# Designing a minibinder against a WXG100 family protein

The target is a WXG100 family type VII secretion target from an uncultured Blautia species.

Target sequence: MARSAFEIQMDYRNAIRQADSLSEIARELKNTANSGLQDCMAQISTSWTGDNSRAYTQKCTTLKTNIVRSADKLQKTAETIRRIAKNTYDTEMNALSIMQR

Starting binder sequence: MVEDSLRRKLRDLYEDFYKLIKESSGNDSDPDDVKRLEKALKKFFKLLARIGKLFAQAHEFLEAMEDAMDKSGSPDPKEVKELVEDWEDDLEN

Predicted structure:
Amino acid sequence: MARSAFEIQMDYRNAIRQADSLSEIARELKNTANSGLQDCMAQISTSWTGDNSRAYTQKCTTLKTNIVRSADKLQKTAETIRRIAKNTYDTEMNALSIMQR
Amino acid sequence: MVEDSLRRKLRDLYEDFYKLIKESSGNDSDPDDVKRLEKALKKFFKLLARIGKLFAQAHEFLEAMEDAMDKSGSPDPKEVKELVEDWEDDLEN
Repeated sequence: MARSAFEIQMDYRNAIRQADSLSEIARELKNTANSGLQDCMAQISTSWTGDNSRAYTQKCTTLKTNIVRSADKLQKTAETIRRIAKNTYDTEMNALSIMQR
Repeated sequence: MVEDSLRRKLRDLYEDFYKLIKESSGNDSDPDDVKRLEKALKKFFKLLARIGKLFAQAHEFLEAMEDAMDKSGSPDPKEVKELVEDWEDDLEN
């Protein structure tokens, strides 16, 4: 039940690694949507014109926008995890210090 | 699952494409443009499939983080849980 300074530090480092992985996934999602999907939609609009093309491309744009919003929420969650990990680390190290007095 | 929700959205877009291009192909469509359109759409769907895999990876990390925070008695698991639930709702709808 009692946790060592080493265990507290390793839990902090592990949480930061996981948050960093989530941030990288969020960045890759946004790059894929804003560059990859957008380039494909531009080609669709060039190759297919008319009211049906505009309606379909609007659906694709809505999906892309939702993907980007979800990636932004994932990034915010990663930032929240980093903040909580730091606060947890500080709290547990302070409690350990008090116990060792 | 998040990946399953994106697969349903992909299927719906694929079906919509065939309905709409069928309505268009006898009126406005250049055959070379149709070939380019099909190629662009195939790439679009490949990128969506990759996006689905990335979201599934993120979901697995988030579930593992939630479990670790619950076991450790983290002071703020509610805030992360709410963000994850909001994120999951976005992807399912």

All structures and binding effects here are model predictions, and experiments might show something different.

## Step 1: I21L and L37T

Is the variant with I21L and L37T predicted to be the better binder? Yes, and it becomes the working design.

Binder L21, in helix 1, touches target W48 as isoleucine did. In helix 2, T37 keeps leucine's contacts with target I44 and W48 and adds hydrogen bonds to the side chain and backbone of target S47. Threonine's methyl and hydroxyl groups plausibly suit this partly polar patch, though the two changes are not tested separately.

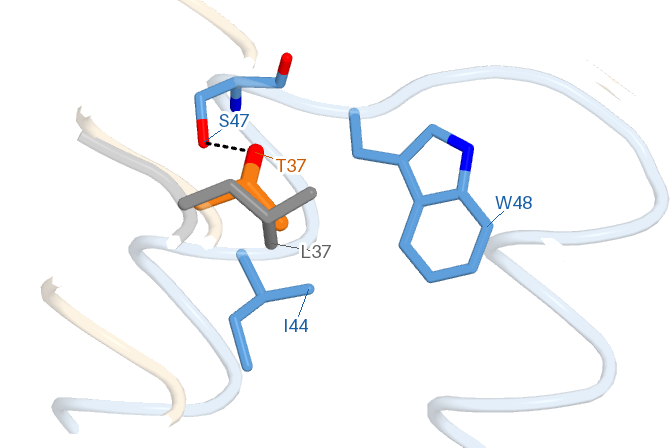
L37T beside target I44, S47 and W48, with the old side chain gray, the new one orange and target residues blue. The close-ups each come from a single predicted structure, whose polar contacts are dashed; a bond that most other predictions lack is treated as absent in the text.

## Step 2: R50E, I51L and A58L

Do R50E, I51L and A58L help, hurt or make no difference? They hurt predicted binding badly, and are discarded.

No reliable complex emerges, so only the old helix 2 contacts offer clues. Binder R50 forms a salt bridge with target E28, which glutamate could repel. Binder I51 nestles among target L29, T32, L37 and I67, and A58 lies against target I25 and L74, where leucine might not fit.

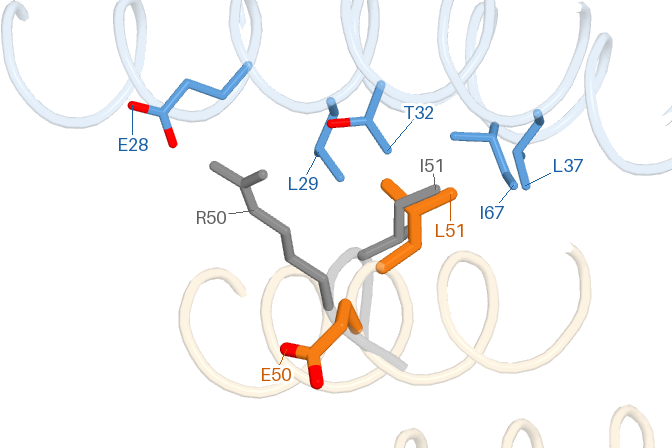
I51L and R50E with target E28, L29, T32, L37 and I67.

## Step 3: D16I and Q57W

Should we worry that D16I and Q57W might wreck binding? Yes, it is predicted to worsen sharply, so the working design stays.

Binder I16 still touches target Y56 but cannot keep aspartate's salt bridge to target K59. Binder W57 reaches target Q18, whereas glutamine only grazed I25, and binder M65 loses target I81. The missing charge or the added bulk could be responsible.

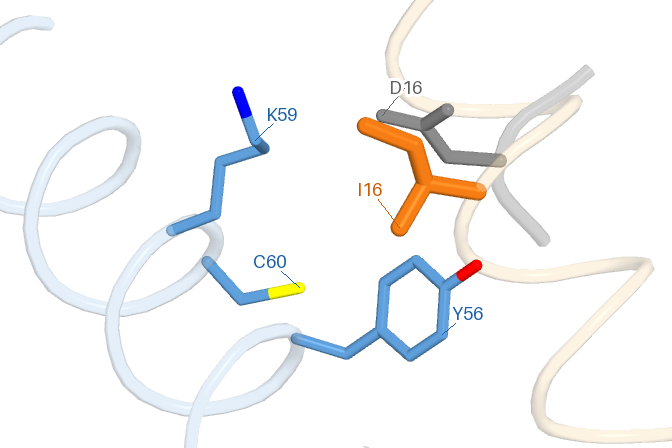
D16I near target Y56, K59 and C60, with the old binder laid onto the new pose.

## Step 4: E23Y, R36A and L83I

Are E23Y, R36A and L83I predicted to make a better binder? No, a worse one, and they are dropped.

Binder Y23 loses glutamate's hydrogen bond to target N52, while A36 replaces an arginine that had little contact. In helix 3, I83 keeps target T77 but loses T80, perhaps because isoleucine branches closer to the backbone than leucine.

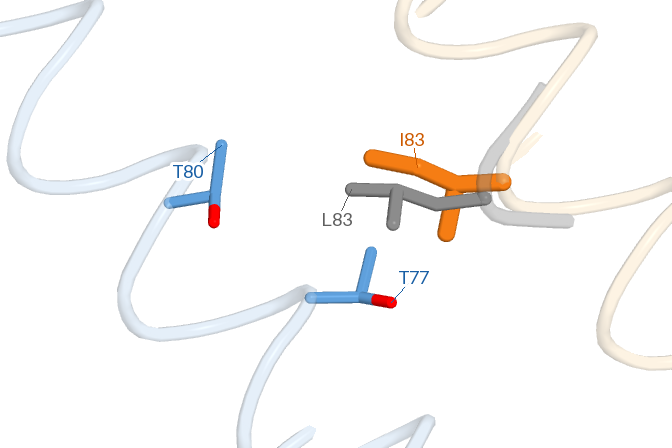
L83I with target T77 and T80.

## Step 5: E23D and M69S

How would you rate E23D with M69S: helpful, harmful or neutral? Neutral, by prediction, so the working design is unchanged.

The shorter binder D23 loses the hydrogen bond to target N52, and S69 gives up methionine's contact with target I84. Neither interaction seems essential, which suggests the lost N52 bond alone does not explain step 4.

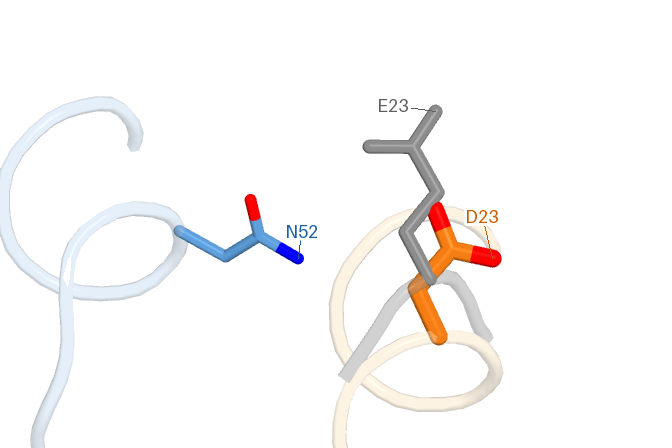
E23D beside target N52.

## Step 6: A40F, K43M, F44K and E79H

Is there reason to fear A40F, K43M, F44K and E79H? Yes, predicted binding is far worse, and the set is rejected.

The variant has no dependable placement. Previously, binder A40 touched target Q43 and I44, K43 touched target C40, and E79 paired with target R83. Binder F44 sat among target L37, C40, M41 and C60. Putting a charged lysine into that oily cluster is the likeliest problem.

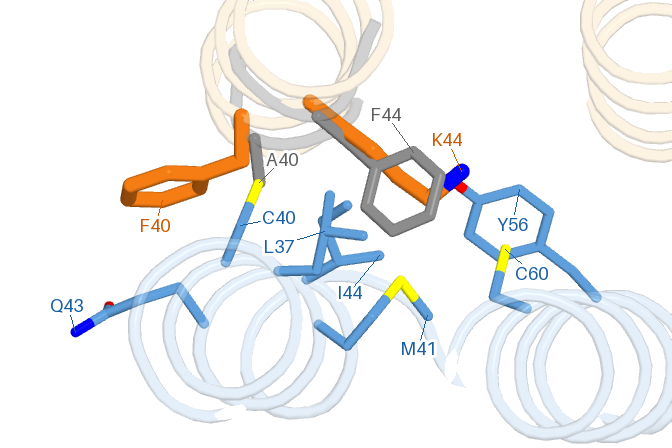
F44K and A40F with target L37, C40, M41, Q43, I44, Y56 and C60.

## Step 7: Y14M, T37H, K43Y and M65L

Do Y14M, T37H, K43Y and M65L give a better predicted binder? No, a much worse one, which is set aside.

Binder H37 still hydrogen-bonds to target S47 but loses the backbone bonds and the I44 contact, so its ring may fit less well than threonine. Binder Y43 keeps target C40, and L65 keeps I81 but loses Q18. Binder position 14 loses its faint touch on target Y56, as L13 and D16 also let go of that tyrosine.

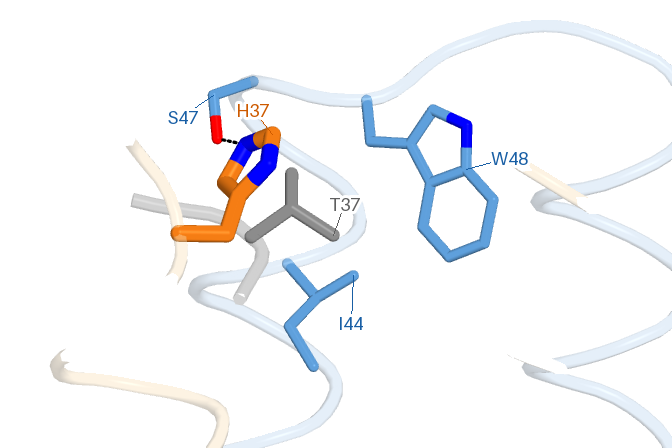
T37H with target I44, S47 and W48.

## Step 8: I51R, L54I and L91M

Helpful, harmful or neutral: I51R, L54I and L91M? Very harmful in the prediction, so none is kept.

The model finds no convincing arrangement. Arginine at binder position 51 would push a charge among target L29, L37 and I67, probably at a high cost. Binder L54 had rested on target E28 and L29, while L91 only brushed N66 and S70.

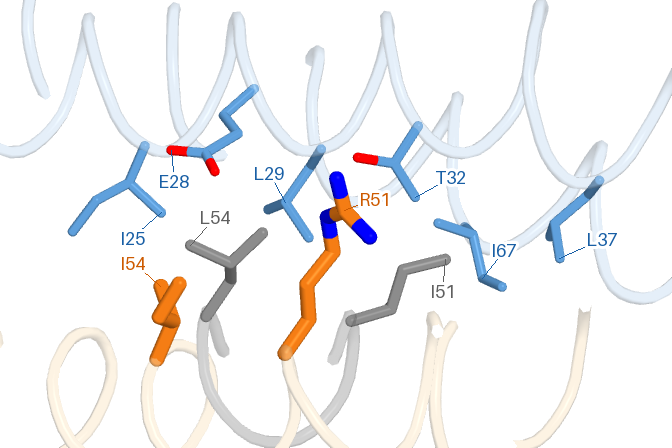
I51R and L54I near target I25, E28, L29, T32, L37 and I67, with the variant laid onto the earlier design's pose.

## Step 9: Q57I and W87Q

Might Q57I and W87Q spoil binding? No, they are predicted to leave it about the same, and the working design stays.

Binder I57 makes firmer contact with target I25. Binder Q87 keeps tryptophan's contacts with target S70 and L74 and hydrogen-bonds to the S70 backbone. A large ring seems optional here, unless the two changes offset each other.

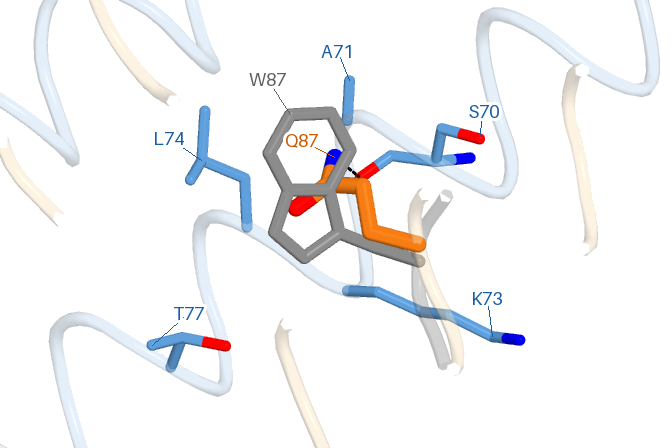
W87Q with target S70, A71, K73, L74 and T77.

## Step 10: S24D, S29V, A68Y and V84I

Is the variant with S24D, S29V, A68Y and V84I expected to bind better? Yes, and all four enter the working design.

Binder S24 had only skimmed target W48 and N52, whereas D24, a good hydrogen-bond acceptor, bonds to both. Binder Y68 reaches target D11, beyond alanine's range, and bonds to its backbone. Binder V29 and I84 make no lasting target contact, so the new bonds are the most visible explanation.

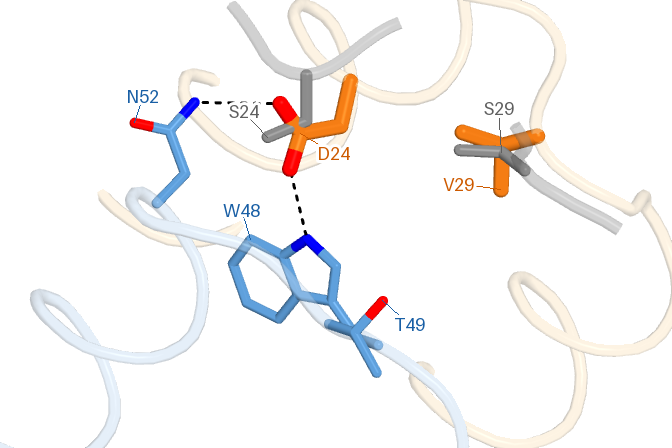
S24D and S29V with target W48, T49 and N52.

## Step 11: L13V and L54D

Do L13V and L54D help, hurt or do neither? They hurt predicted binding and are dropped.

Binder V13 preserves the contact and backbone hydrogen bond with target Y56 and adds K59. Binder D54 keeps target L29 but loses I25 and brings a negative charge close to target E28. That repulsion looks the likelier cause.

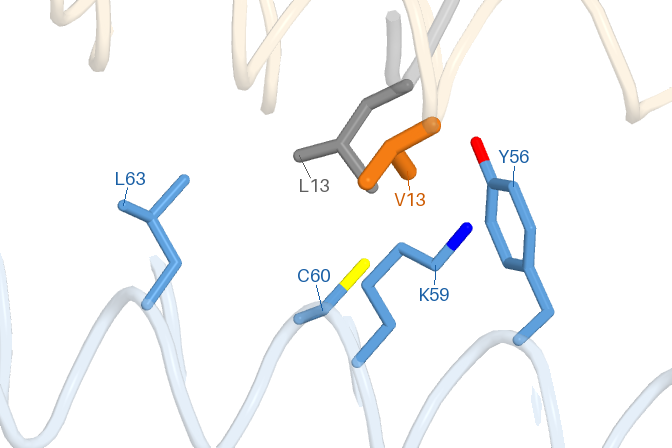
L13V with target Y56, K59, C60 and L63.

## Step 12: D16E, L20F, D33E and D90N

Should D16E, L20F, D33E and D90N concern us? Yes, binding is predicted to weaken, so they are not kept.

Binder E16 retains the salt bridge to target K59, F20 keeps leucine's partners, and E33 adds target W48. The uncharged binder N90 loses the salt bridge to target K73 and bonds to R69 instead of S70. That may matter, although binder A40 also loses target I44, and Y68 its bond to target D11.

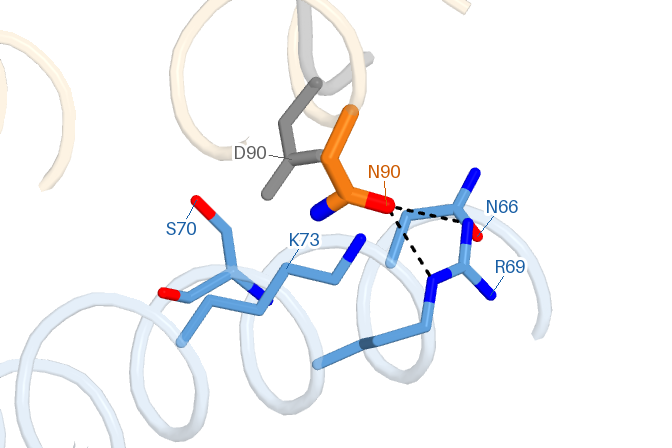
D90N with target N66, R69, S70 and K73.

## Step 13: Y14E, F17R, L21I and Y68F

Are Y14E, F17R, L21I and Y68F predicted to improve the binder? No, it comes out worse, and the working design stands.

Binder F17 lay against target W48 and Y56, but R17 holds neither, suggesting that these rings prefer a nonpolar partner. Lacking a hydroxyl, binder F68 touches target D11 without bonding to it. Contacts at binder positions 14 and 21 are unchanged.

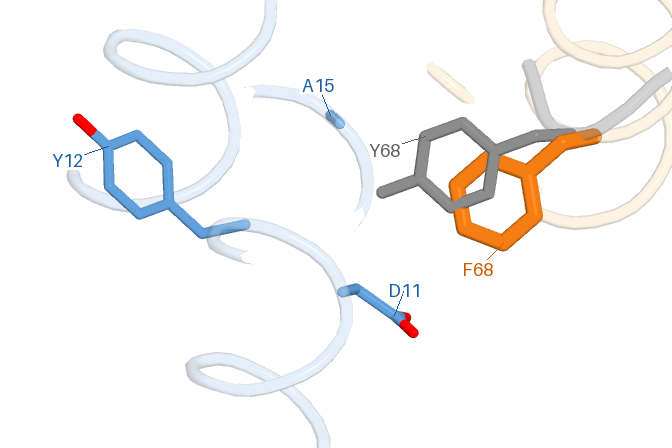
Y68F with target D11, Y12 and A15.

## Step 14: A40F, M65L and P77A

How do A40F, M65L and P77A rate: helpful, harmful or neutral? Helpful, the prediction says, and they join the working design.

Binder F40 meets target Q43 and I44 as alanine did, presumably covering more surface. Binder L65 keeps target Q18 and I81, while Y68 takes over its contact with target A15 and loses the D11 bond. Binder A77 has no stable target contact but may favor helix 3. A40F and M65L also appeared in steps 6 and 7, respectively, so a poor combination can hide acceptable changes.

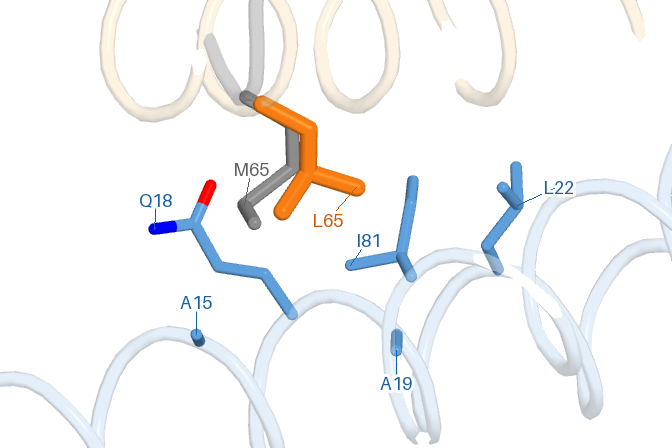
M65L with target A15, Q18, A19, L22 and I81.

## Step 15: F55Y and E79L

Could F55Y and E79L damage binding? Yes, it is predicted to decline, and both are discarded.

Binder Y55 gains a hydrogen bond to target S70 but loses phenylalanine's contact with I67, while binder D90 loses its own bond to S70. Binder L79 forfeits the salt bridge with target R83. That bridge also vanished in step 5 at no clear cost, which points tentatively to tyrosine.

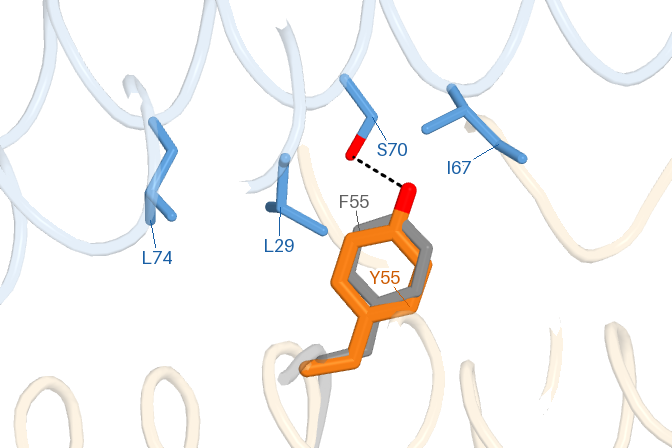
F55Y with target L29, I67, S70 and L74.

## Step 16: D24E, L65E and L91P

Is a better binder predicted with D24E, L65E and L91P? No, a far worse one, so the working design remains.

The longer binder E24 bonds to target W48 but misses N52. Binder E65 loses target Q18 and sets a charge against nonpolar I81, while P91 loses leucine's contact with target N66. Each could contribute.

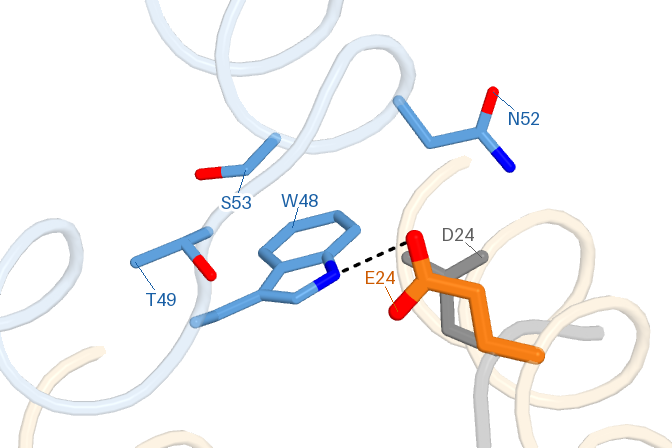
D24E with target W48, T49, N52 and S53.

## Step 17: K9E, I51W and F61L

Would you call K9E, I51W and F61L helpful, harmful or neutral? Harmful to predicted binding, and they are left out.

Binder E9 loses target L63, and L61 trades target I25 for L22. Binder W51 keeps isoleucine's partners, adds target A33 and L63, and bonds to T32. Yet binder T37 loses its bond to target S47. The large ring may shift the helix, so extra contacts need not mean a better fit.

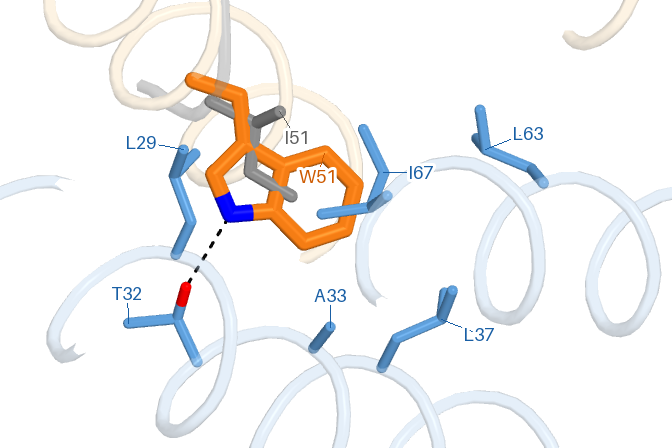
I51W with target L29, T32, A33, L37, L63 and I67.

## Step 18: D33Y and L41N

Need we worry about D33Y and L41N? No, predicted binding is comparable, though the pair is not adopted.

Binder Y33 gains contact with target W48 and a backbone hydrogen bond to S47. Binder N41 keeps leucine's contacts with target I44 and Y56 and bonds to Y56, which may make its polarity tolerable. Meanwhile binder L13 loses its backbone bond to that tyrosine, possibly canceling any gain.

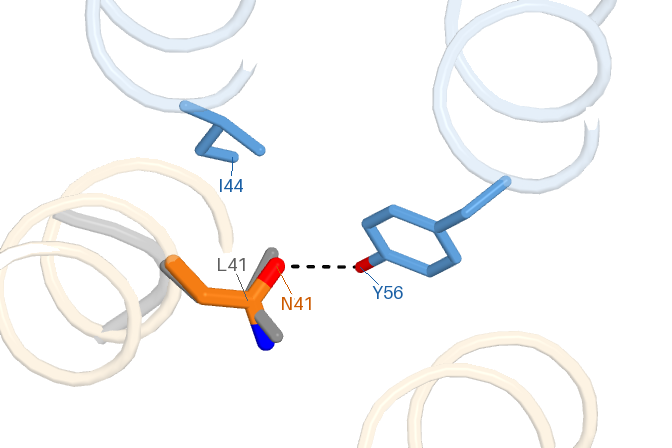
L41N with target I44 and Y56.

## Step 19: L20M, F55Y and Y68M

Is the variant with L20M, F55Y and Y68M predicted to bind better? No, worse, and it is not kept.

Binder M20 retains target W48, N52 and Y56, adding A55 and a backbone bond to N52. Binder M68 still touches target A15. As in step 15, binder Y55 loses target I67 and binder D90 loses its bond to target S70. The repetition suggests that the added hydroxyl fits poorly, though F55Y is never tested alone.

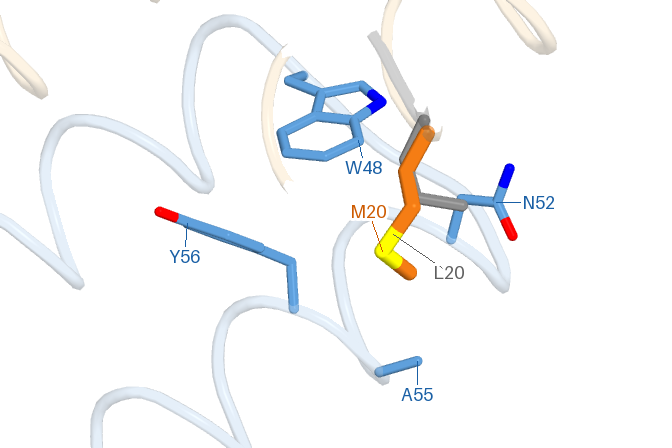
L20M with target W48, N52, A55 and Y56.

## What this target wants from a binder

The best design comes from step 14 and carries I21L, S24D, S29V, L37T, A40F, M65L, A68Y, P77A and V84I. It is predicted to bind far better than the start, with a confidently modelled interface.

Final binder sequence: MVEDSLRRKLRDLYEDFYKLLKEDSGNDVDPDDVKRTEKFLKKFFKLLARIGKLFAQAHEFLEALEDYMDKSGSPDAKEVKELIEDWEDDLEN

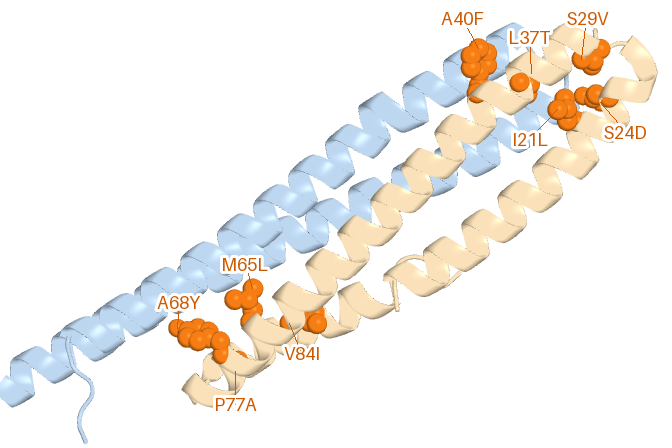
The final complex, with the target pale blue, the binder pale orange and side chains that differ from the start as orange spheres.

The predictions favor a nonpolar stripe along binder helix 2. F44 meets target L37, C40, M41 and C60, while I51, L54 and F55 surround target L29. Binder F40 and L65 extend the stripe to target I44 and I81. In helix 1, binder L13, F17, L20 and L21 cover the target's W48 and Y56 rings.

Around this core, the predictions favor short polar side chains: binder T37 for target S47, and D24 for target W48 and N52. They also favor keeping acids at binder positions 16 and 90, opposite target K59 and K73. Binder positions 23, 41, 69 and 87 appear more forgiving.

They disfavor charges at binder positions 17, 44, 51 and 65, acids facing target E28, tryptophan at binder position 51 and tyrosine at 55. Because every step combines changes, these preferences are inferences.